# Design review: a minibinder for a DUF4258 protein

The target is a DUF4258 domain-containing protein from Methanobacteriaceae, and the sequence here may be just one domain of it. The site under review combines helical surface, strands and the loops that connect them.

Target sequence: MWENRRDEFVDISEKELEKILVDVRDKEDIILTNHSIKKINERPLQLEWIYNSLIAKFPNYVEKQGLNLFKLHYEHPCKVFKDLIIIIAVGKKIIKVVTTYEQDIGRRG

Starting minibinder, 74 residues: QSSFFMEIVRLARRGDERAFEELVEEIGEEGAREAYAEIMEVIRRNPGNERVIMSKGAAIIKDYMYEARRAAAQ

A model of the two together, with the target as the first chain:
């Protein structure tokens, strides 16, 4: 069974994460567990929004949440005034989606 | 925090030569010329739309960086 700490990342920087994200090119590079998929369906979100964002786009903001845990802010693919937030755990050659949700765009100039 | 690619696009938008220099370091001179040209076209086509410029510009850098790193790994 997958464990977040099995990957033995000690402390990676946002710049190092960004280079890892460059290598995310298809669905095989991404883990969406059955639990995560269930949560996505309950909100609801579209799985293809998550895949397309991770594979074809790049986050506007990156926030480190832990040693290998990052909150990624993407432009929402379908909703003009929203961001798509994807929280990932980073492994050696794979990323795992921990959770995802929609968030209103802040009103900062 | 802004991503590293966003900072490169922001420099390009201001006409700062550091954008090109950063791209050369990451993707090589030939790739940087091509990436920079694509970024400048996005800027030209989307005047005043910072969000679209930053998003599309970063995606361009991602693609060129992937190809450069893949080529170096052979």
């Amino acid at each position: 069974m997958w464990e977040n700490r099995r990957d033995e990342f000690v402390d990676i920087s946002e710049k190092e994460l960004e280079k890892i994200l460059v290598d995310v090119r298809d669905k095989e590079d991404i883990i969406l567990t059955n639990h995560s998929i269930k949560k996505i369906n309950e909100r609801p979100l579209q799985l293809e929004w998550i895949y397309n964002s991770l594979i074809a786009k790049f986050p506007n903001y990156v926030e480190k949440q832990g040693l290998n845990l990052f909150k990624l802010h993407y432009e929402h693919p379908c909703k003009v005034f929203k961001d798509l937030i994807i929280i990932i755990a980073v492994g050696k050659k794979i990323i795992k989606v921990v959770t995802t949700y929609e968030q209103d765009i802040g009103r900062r100039g | 925090q802004s991503s590293f690619f966003m900072e490169i696009v922001r420099l390009a938008r201001r006409g700062d030569e550091r954008a090109f220099e950063e791209l050369v370091e990451e993707i090589g001179e030939e790739g940087a010329r091509e990436a920079y040209a694509e970024i400048m076209e996005v800027i030209r086509r989307n005047p005043g739309n910072e969000r679209v410029i930053m998003s599309k510009g970063a995606a361009i850098i991602k693609d060129y960086m992937y190809e450069a790193r893949r080529a170096a790994a052979q």

All structures and outcomes below are a model's predictions of the interface, and none is a laboratory measurement. Substitutions always refer to the binder. Each step is compared with the reference, the best design so far, which is initially the starting design. That design has no reliably modelled position on the target.

## The N-terminal loop and neighboring helices

Step 1, F4Y, leaves predicted affinity about level. The added hydroxyl on helix 1 does not settle the binder into a definite position, and the reference stays.

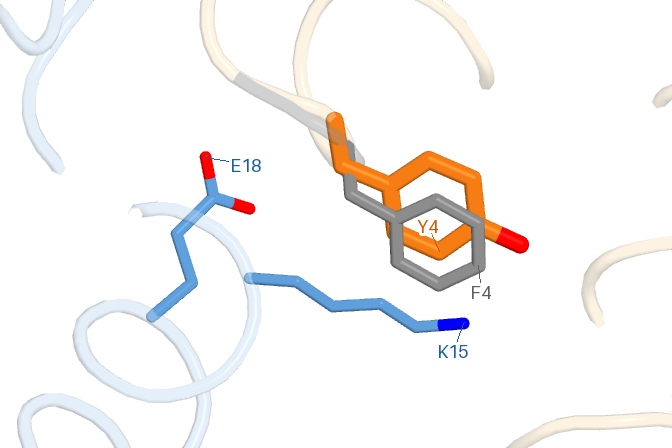
F4Y near target K15 and E18, with the old side chain gray, the new one orange and target residues blue. Dashes in these pictures mark polar contacts in a single prediction; a bond that most other predictions lack is treated as absent in the text.

With S3E in step 2, computed binding goes down. The loop gains a negative charge, but neither design docks convincingly, so no contact explains the decline.

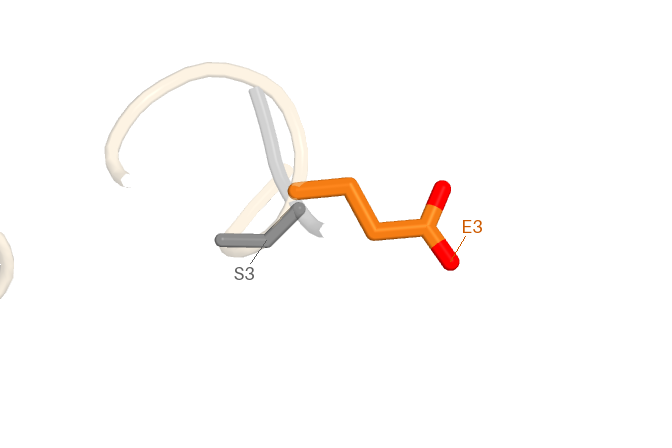
S3E, with the old binder laid onto the new pose and no target residue close enough to draw.

Step 3, Q1K+Y66L, is predicted to be harmful. It adds charge at the N-terminus and removes an aromatic ring from helix 4. Placement remains uncertain, and the two effects cannot be separated.

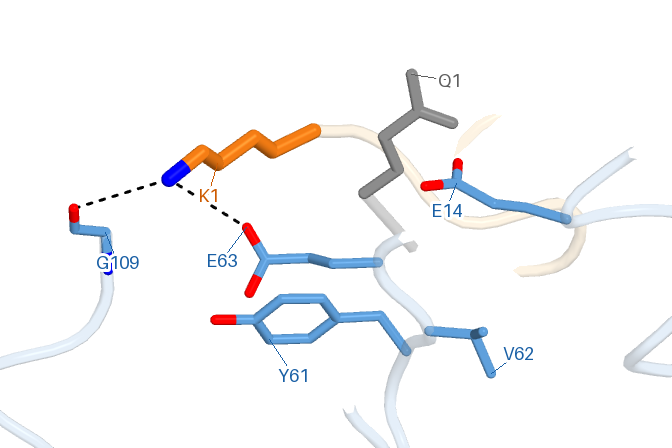
Q1K with target E14, Y61, V62, E63 and G109.

In step 4, F5W+M65E, predicted affinity falls. A larger ring on helix 1 and an acid on helix 4 again yield no dependable interface to interpret.

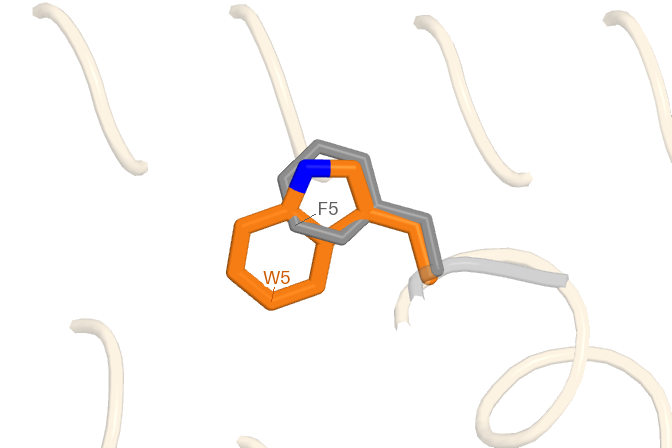
F5W, with the old binder laid onto the new pose and no target residue within drawing range.

Step 5 makes F5L+M6S, and computed binding goes up sharply. A defined complex appears: binder L5 rests against target F58 and hydrogen-bonds through its backbone to target E18, while binder S6 touches and hydrogen-bonds to target N60. Smaller side chains may let helix 1 approach more closely, though neither substitution can take the credit alone. This becomes the reference.

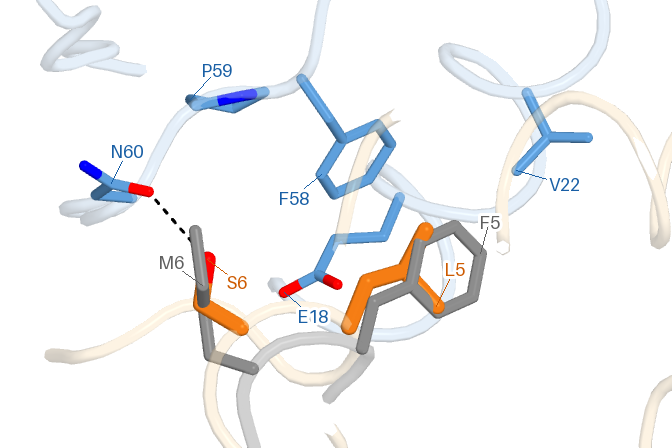
F5L+M6S with target E18, V22, F58, P59 and N60.

## Around the target's K57–Y61 stretch

Step 6, S2K+A59V, is computed to be favorable and is carried forward. Binder position 2 lies against target Y61 before and after. Binder A59 only grazes target A56, K57 and F58, whereas V59 packs against K57, plausibly using that lysine's hydrocarbon stem. The pair gains despite losing contacts from binder S3, R51 and M54 to target F58, K82 and N60, respectively.

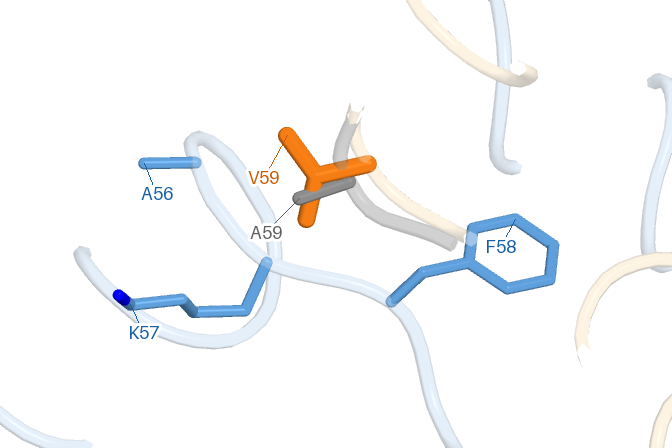
A59V with target A56, K57 and F58.

Predicted affinity falls with L5F+S6N in step 7. Binder F5 adds contact with target V22, and N6 bonds to the backbone of target N60 as well. Binder R51 trades packing on target I105 for a salt bridge with target E75. These contacts do not explain the loss, although the larger residues may fit less comfortably.

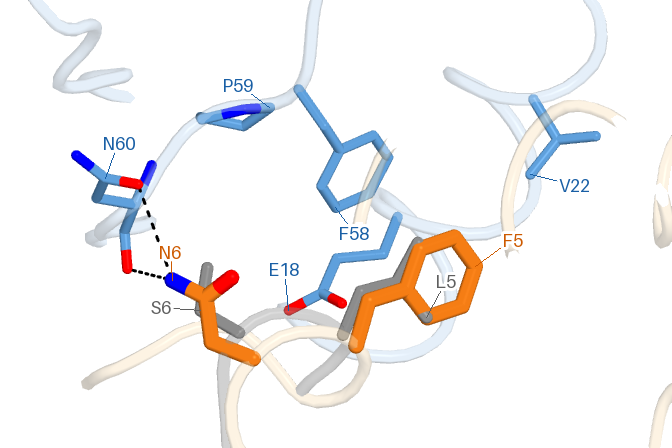
L5F+S6N with target E18, V22, F58, P59 and N60.

## Helix 4 and the target's K19–R25 surface

Step 8, D63S+R69K, is predicted to be very harmful. In the reference, binder D63 forms a salt bridge with target R25, while binder R69 pairs with target D23 and bonds to the backbone of target K19. The variant has no trustworthy pose. Serine lacks the charge and lysine lacks arginine's broad hydrogen-bonding head, so either change could be responsible.

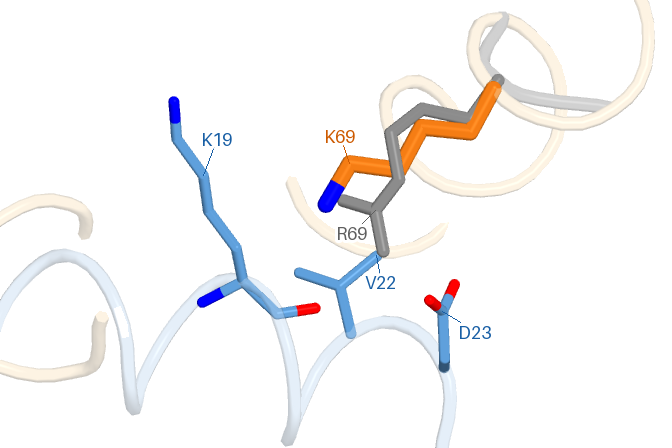
R69K laid onto the earlier design's pose, with target K19, V22 and D23.

With K62E in step 9, computed binding goes down steeply. Binder K62 sits near the like charge of target R25, which might seem to invite an acid. However, it also lies across target V22 and F58 and donates a hydrogen bond to the backbone of target I55. Glutamate cannot donate that bond, a likely reason the model no longer places the binder with confidence.

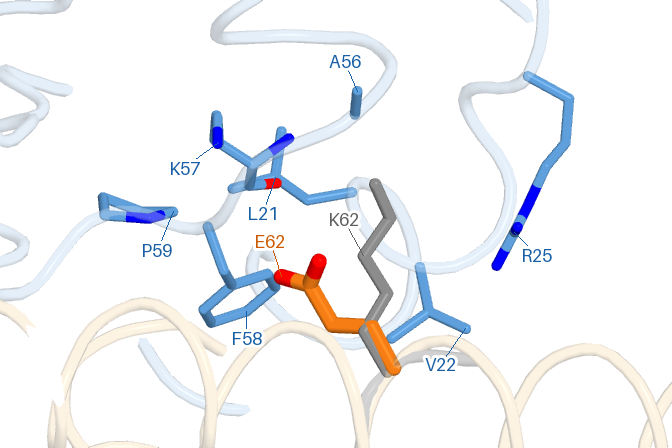
K62E laid onto the earlier design's pose, with target V22, R25, K57 and F58 among the residues shown.

Step 10, K2M+K62L, is computed to be strongly unfavorable, and the docking again becomes uncertain. Leucine could suit target V22 and F58, but it has no amine for the backbone of target I55. That reading agrees with step 9, although changing the binder residue beside target Y61 may also contribute.

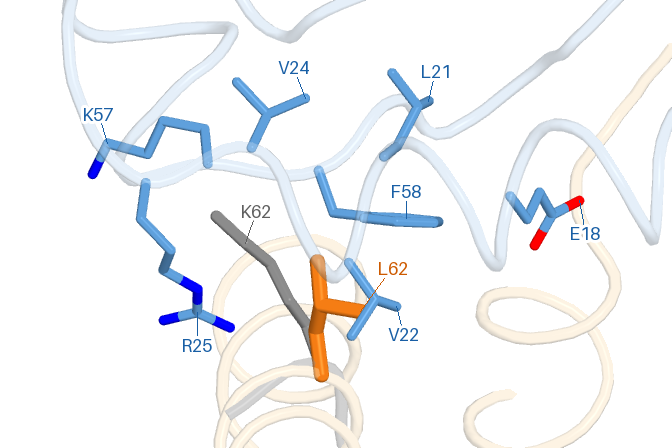
K62L laid onto the earlier design's pose, with target V22, R25, K57 and F58 among its neighbors.

## The N-terminus between target K15 and V62

Step 11, S3Y, is predicted to be harmless but brings no gain, so the reference stays. Binder S3 bonds to the backbone of target P59 and N60, whereas Y3 merely brushes target K15. Binder Q1 and K2 leave target V62 and Y61. K2 instead bonds through its backbone to target K15, and binder F4 swaps its backbone bond to target E18 for packing on target E14 and E18. The new arrangement apparently offsets what is lost.

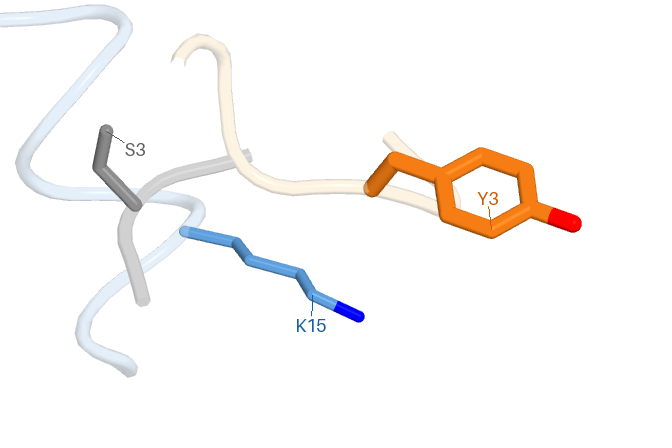
S3Y with target K15, the old binder laid onto the new pose.

Step 12 revisits F4Y, and predicted affinity rises. Both rings lie against target K15, with the same backbone bond to target E18, so local contacts do not explain the gain. Elsewhere, binder R51 regains a bond to the backbone of target K82. The contrast with step 1 suggests that this substitution matters only once the binder has a settled position. Y4 joins the reference.

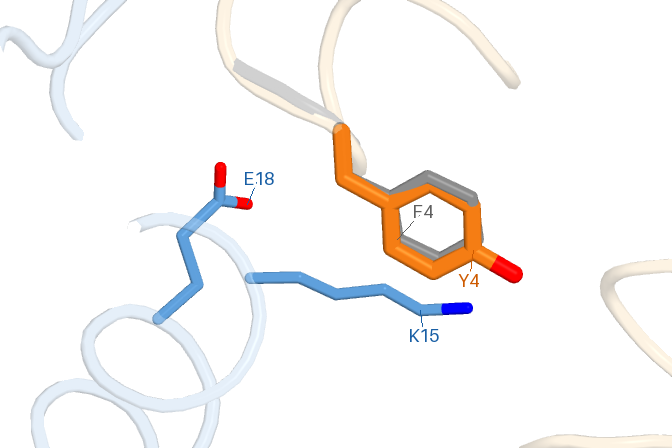
F4Y with target K15 and E18.

K2I, step 13, is predicted to be helpful and is also kept. Binder position 2 still packs against target Y61, now with a branched hydrophobic side chain that suits an aromatic face and favors extended backbone. The model also gains contacts with target N60: hydrogen bonds from binder S6 and the S55 backbone, and packing from binder M54. Isoleucine may therefore help seat the surrounding region.

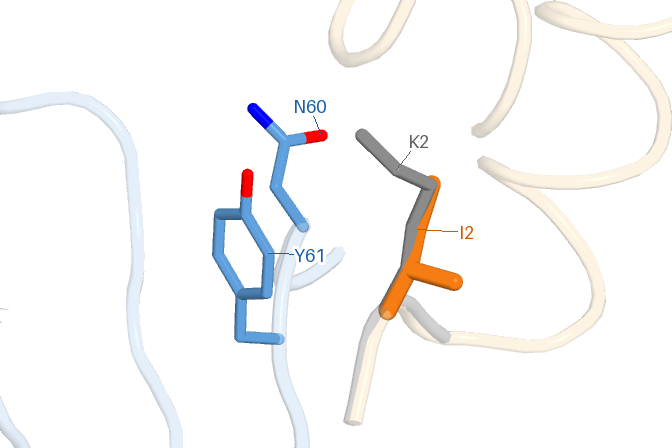
K2I with target N60 and Y61.

## Side chains along helices 1 and 4

In step 14, R69E, predicted affinity falls sharply and the pose becomes unreliable. Binder R69 lies against target K19, bonds to its backbone and forms a salt bridge with target D23. Glutamate would give up the hydrogen-bond donor and face D23 with a like charge. Alongside step 8, this suggests that arginine is especially well suited here.

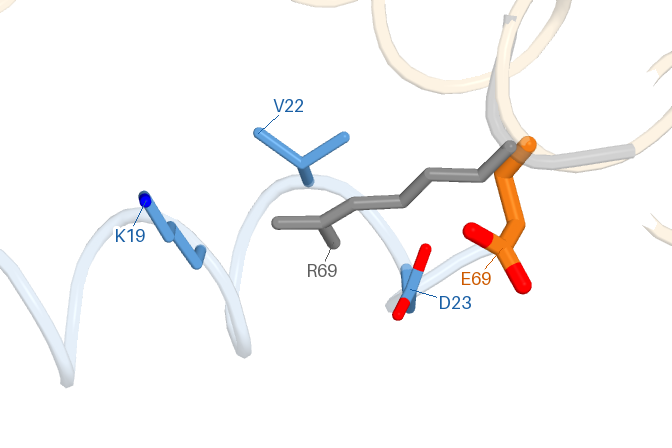
R69E laid onto the earlier design's pose, with target K19, V22 and D23.

Step 15, Y4M+M54V, is computed to be unfavorable. Binder M4 keeps the backbone bond to target E18 but loses the packing on target K15, and the shorter V54 scarcely reaches target N60. Binder S6 and S55 also lose their bonds to N60, while binder S3 gains contact with target F58. Poorer packing at either substituted position could account for the decline.

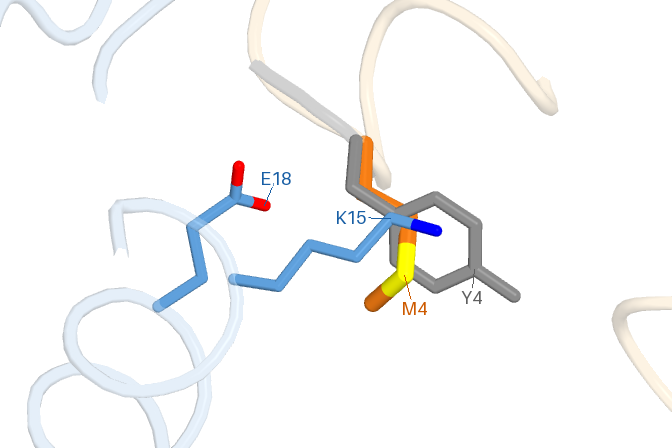
Y4M with target K15 and E18.

Step 16 makes K62R, and computed binding goes far down, with no convincing placement left. In this reference, binder K62 crosses target V22 and F58 and bonds to the backbone of target I55 and K57. Arginine keeps the charge, so charge alone is insufficient. Its wide, flat head probably fits poorly where lysine's compact amine sits.

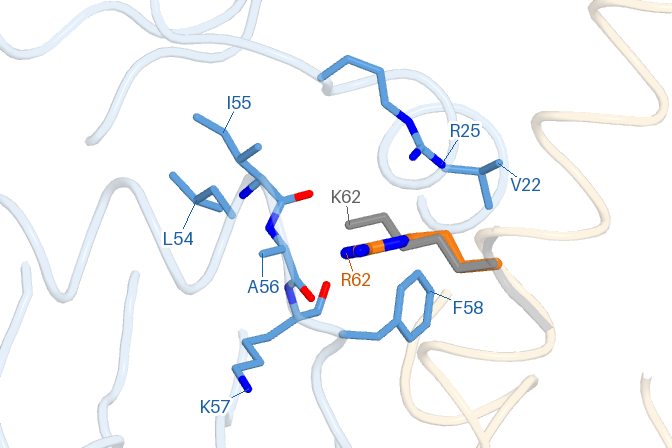
K62R laid onto the earlier design's pose, with target V22, R25, I55, K57 and F58 among the residues shown.

A58V+Y66I in step 17 is predicted to be severely harmful. Binder position 58 still touches target F58, but the packing of binder Y66 on target R25 gives way to a glancing contact between I66 and target V22. Binder L5 loses its bond to target E18, and binder M54 and S55 disengage from target N60. New contacts from binder S3 to target F58 and binder K62 to target L54 do not compensate. Crowding by valine, loss of the ring against arginine, or both may be the cause.

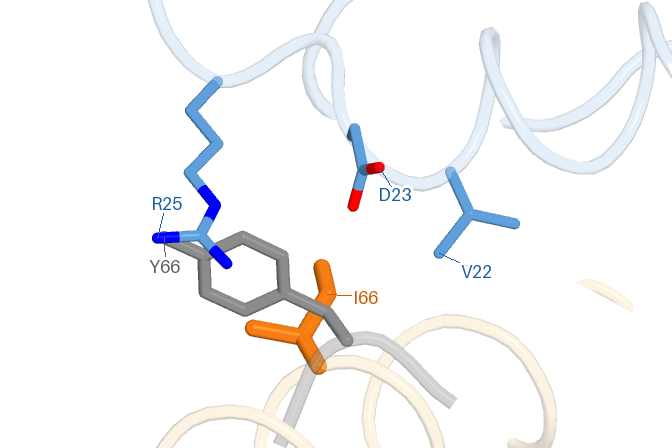
Y66I with target V22, D23 and R25.

With L5F+K62A in step 18, predicted affinity falls, though a defined pose survives. Binder F5 again adds contact with target V22. Binder A62 still touches target F58 and bonds through its backbone to target R25, but loses target V22 and the bonds to target I55 and K57. Binder E26 gains a salt bridge with target K15. The loss is milder than with the other position 62 variants, perhaps because alanine avoids a misfit or F5 partly covers for it.

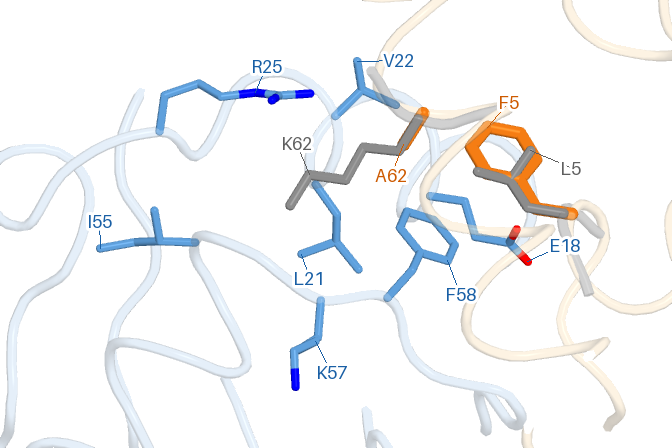
L5F+K62A with target E18, L21, V22, R25, I55, K57 and F58.

## The complex as a whole

The best design is the reference from step 13, carrying S2I+F4Y+F5L+M6S+A59V. Its predicted binding is far stronger than that of the start, and its interface is modelled with confidence.

Final sequence: QISYLSEIVRLARRGDERAFEELVEEIGEEGAREAYAEIMEVIRRNPGNERVIMSKGAVIIKDYMYEARRAAAQ

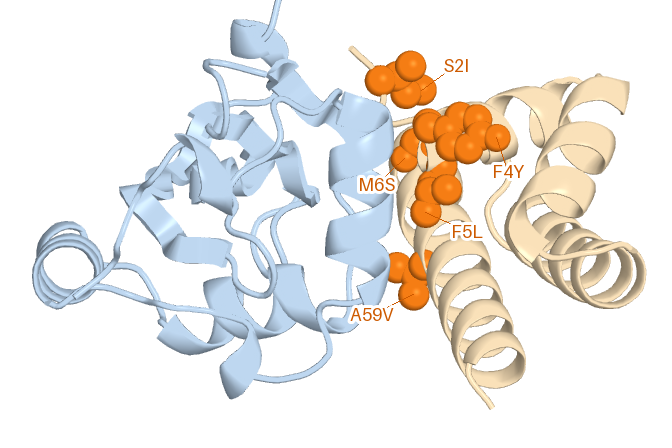
The whole final complex, with the target pale blue, the binder pale orange and side chains that differ from the start as orange spheres.

## What the target wants from a binder

The predictions favor an extended N-terminus running along target P59–V62, with hydrophobic I2 against target Y61. On helix 1, they favor aromatic Y4 against target K15, L5 against target F58 and a small polar S6 at target N60. The evidence for L5 and S6 comes only from paired substitutions, while binder position 3 tolerates serine or tyrosine.

On helix 4, the clearest predicted needs are lysine at 62, spanning target V22 and F58 to reach backbone oxygens, and arginine at 69, facing target D23. With less direct evidence, the models favor long M54 at target N60, small A58 at target F58, hydrophobic V59 at target K57, and acidic D63 and aromatic Y66 at target R25.

The predictions argue against acids at binder 62 or 69, against treating lysine and arginine as interchangeable, and against enlarging binder 5 and 6 together just to add contacts.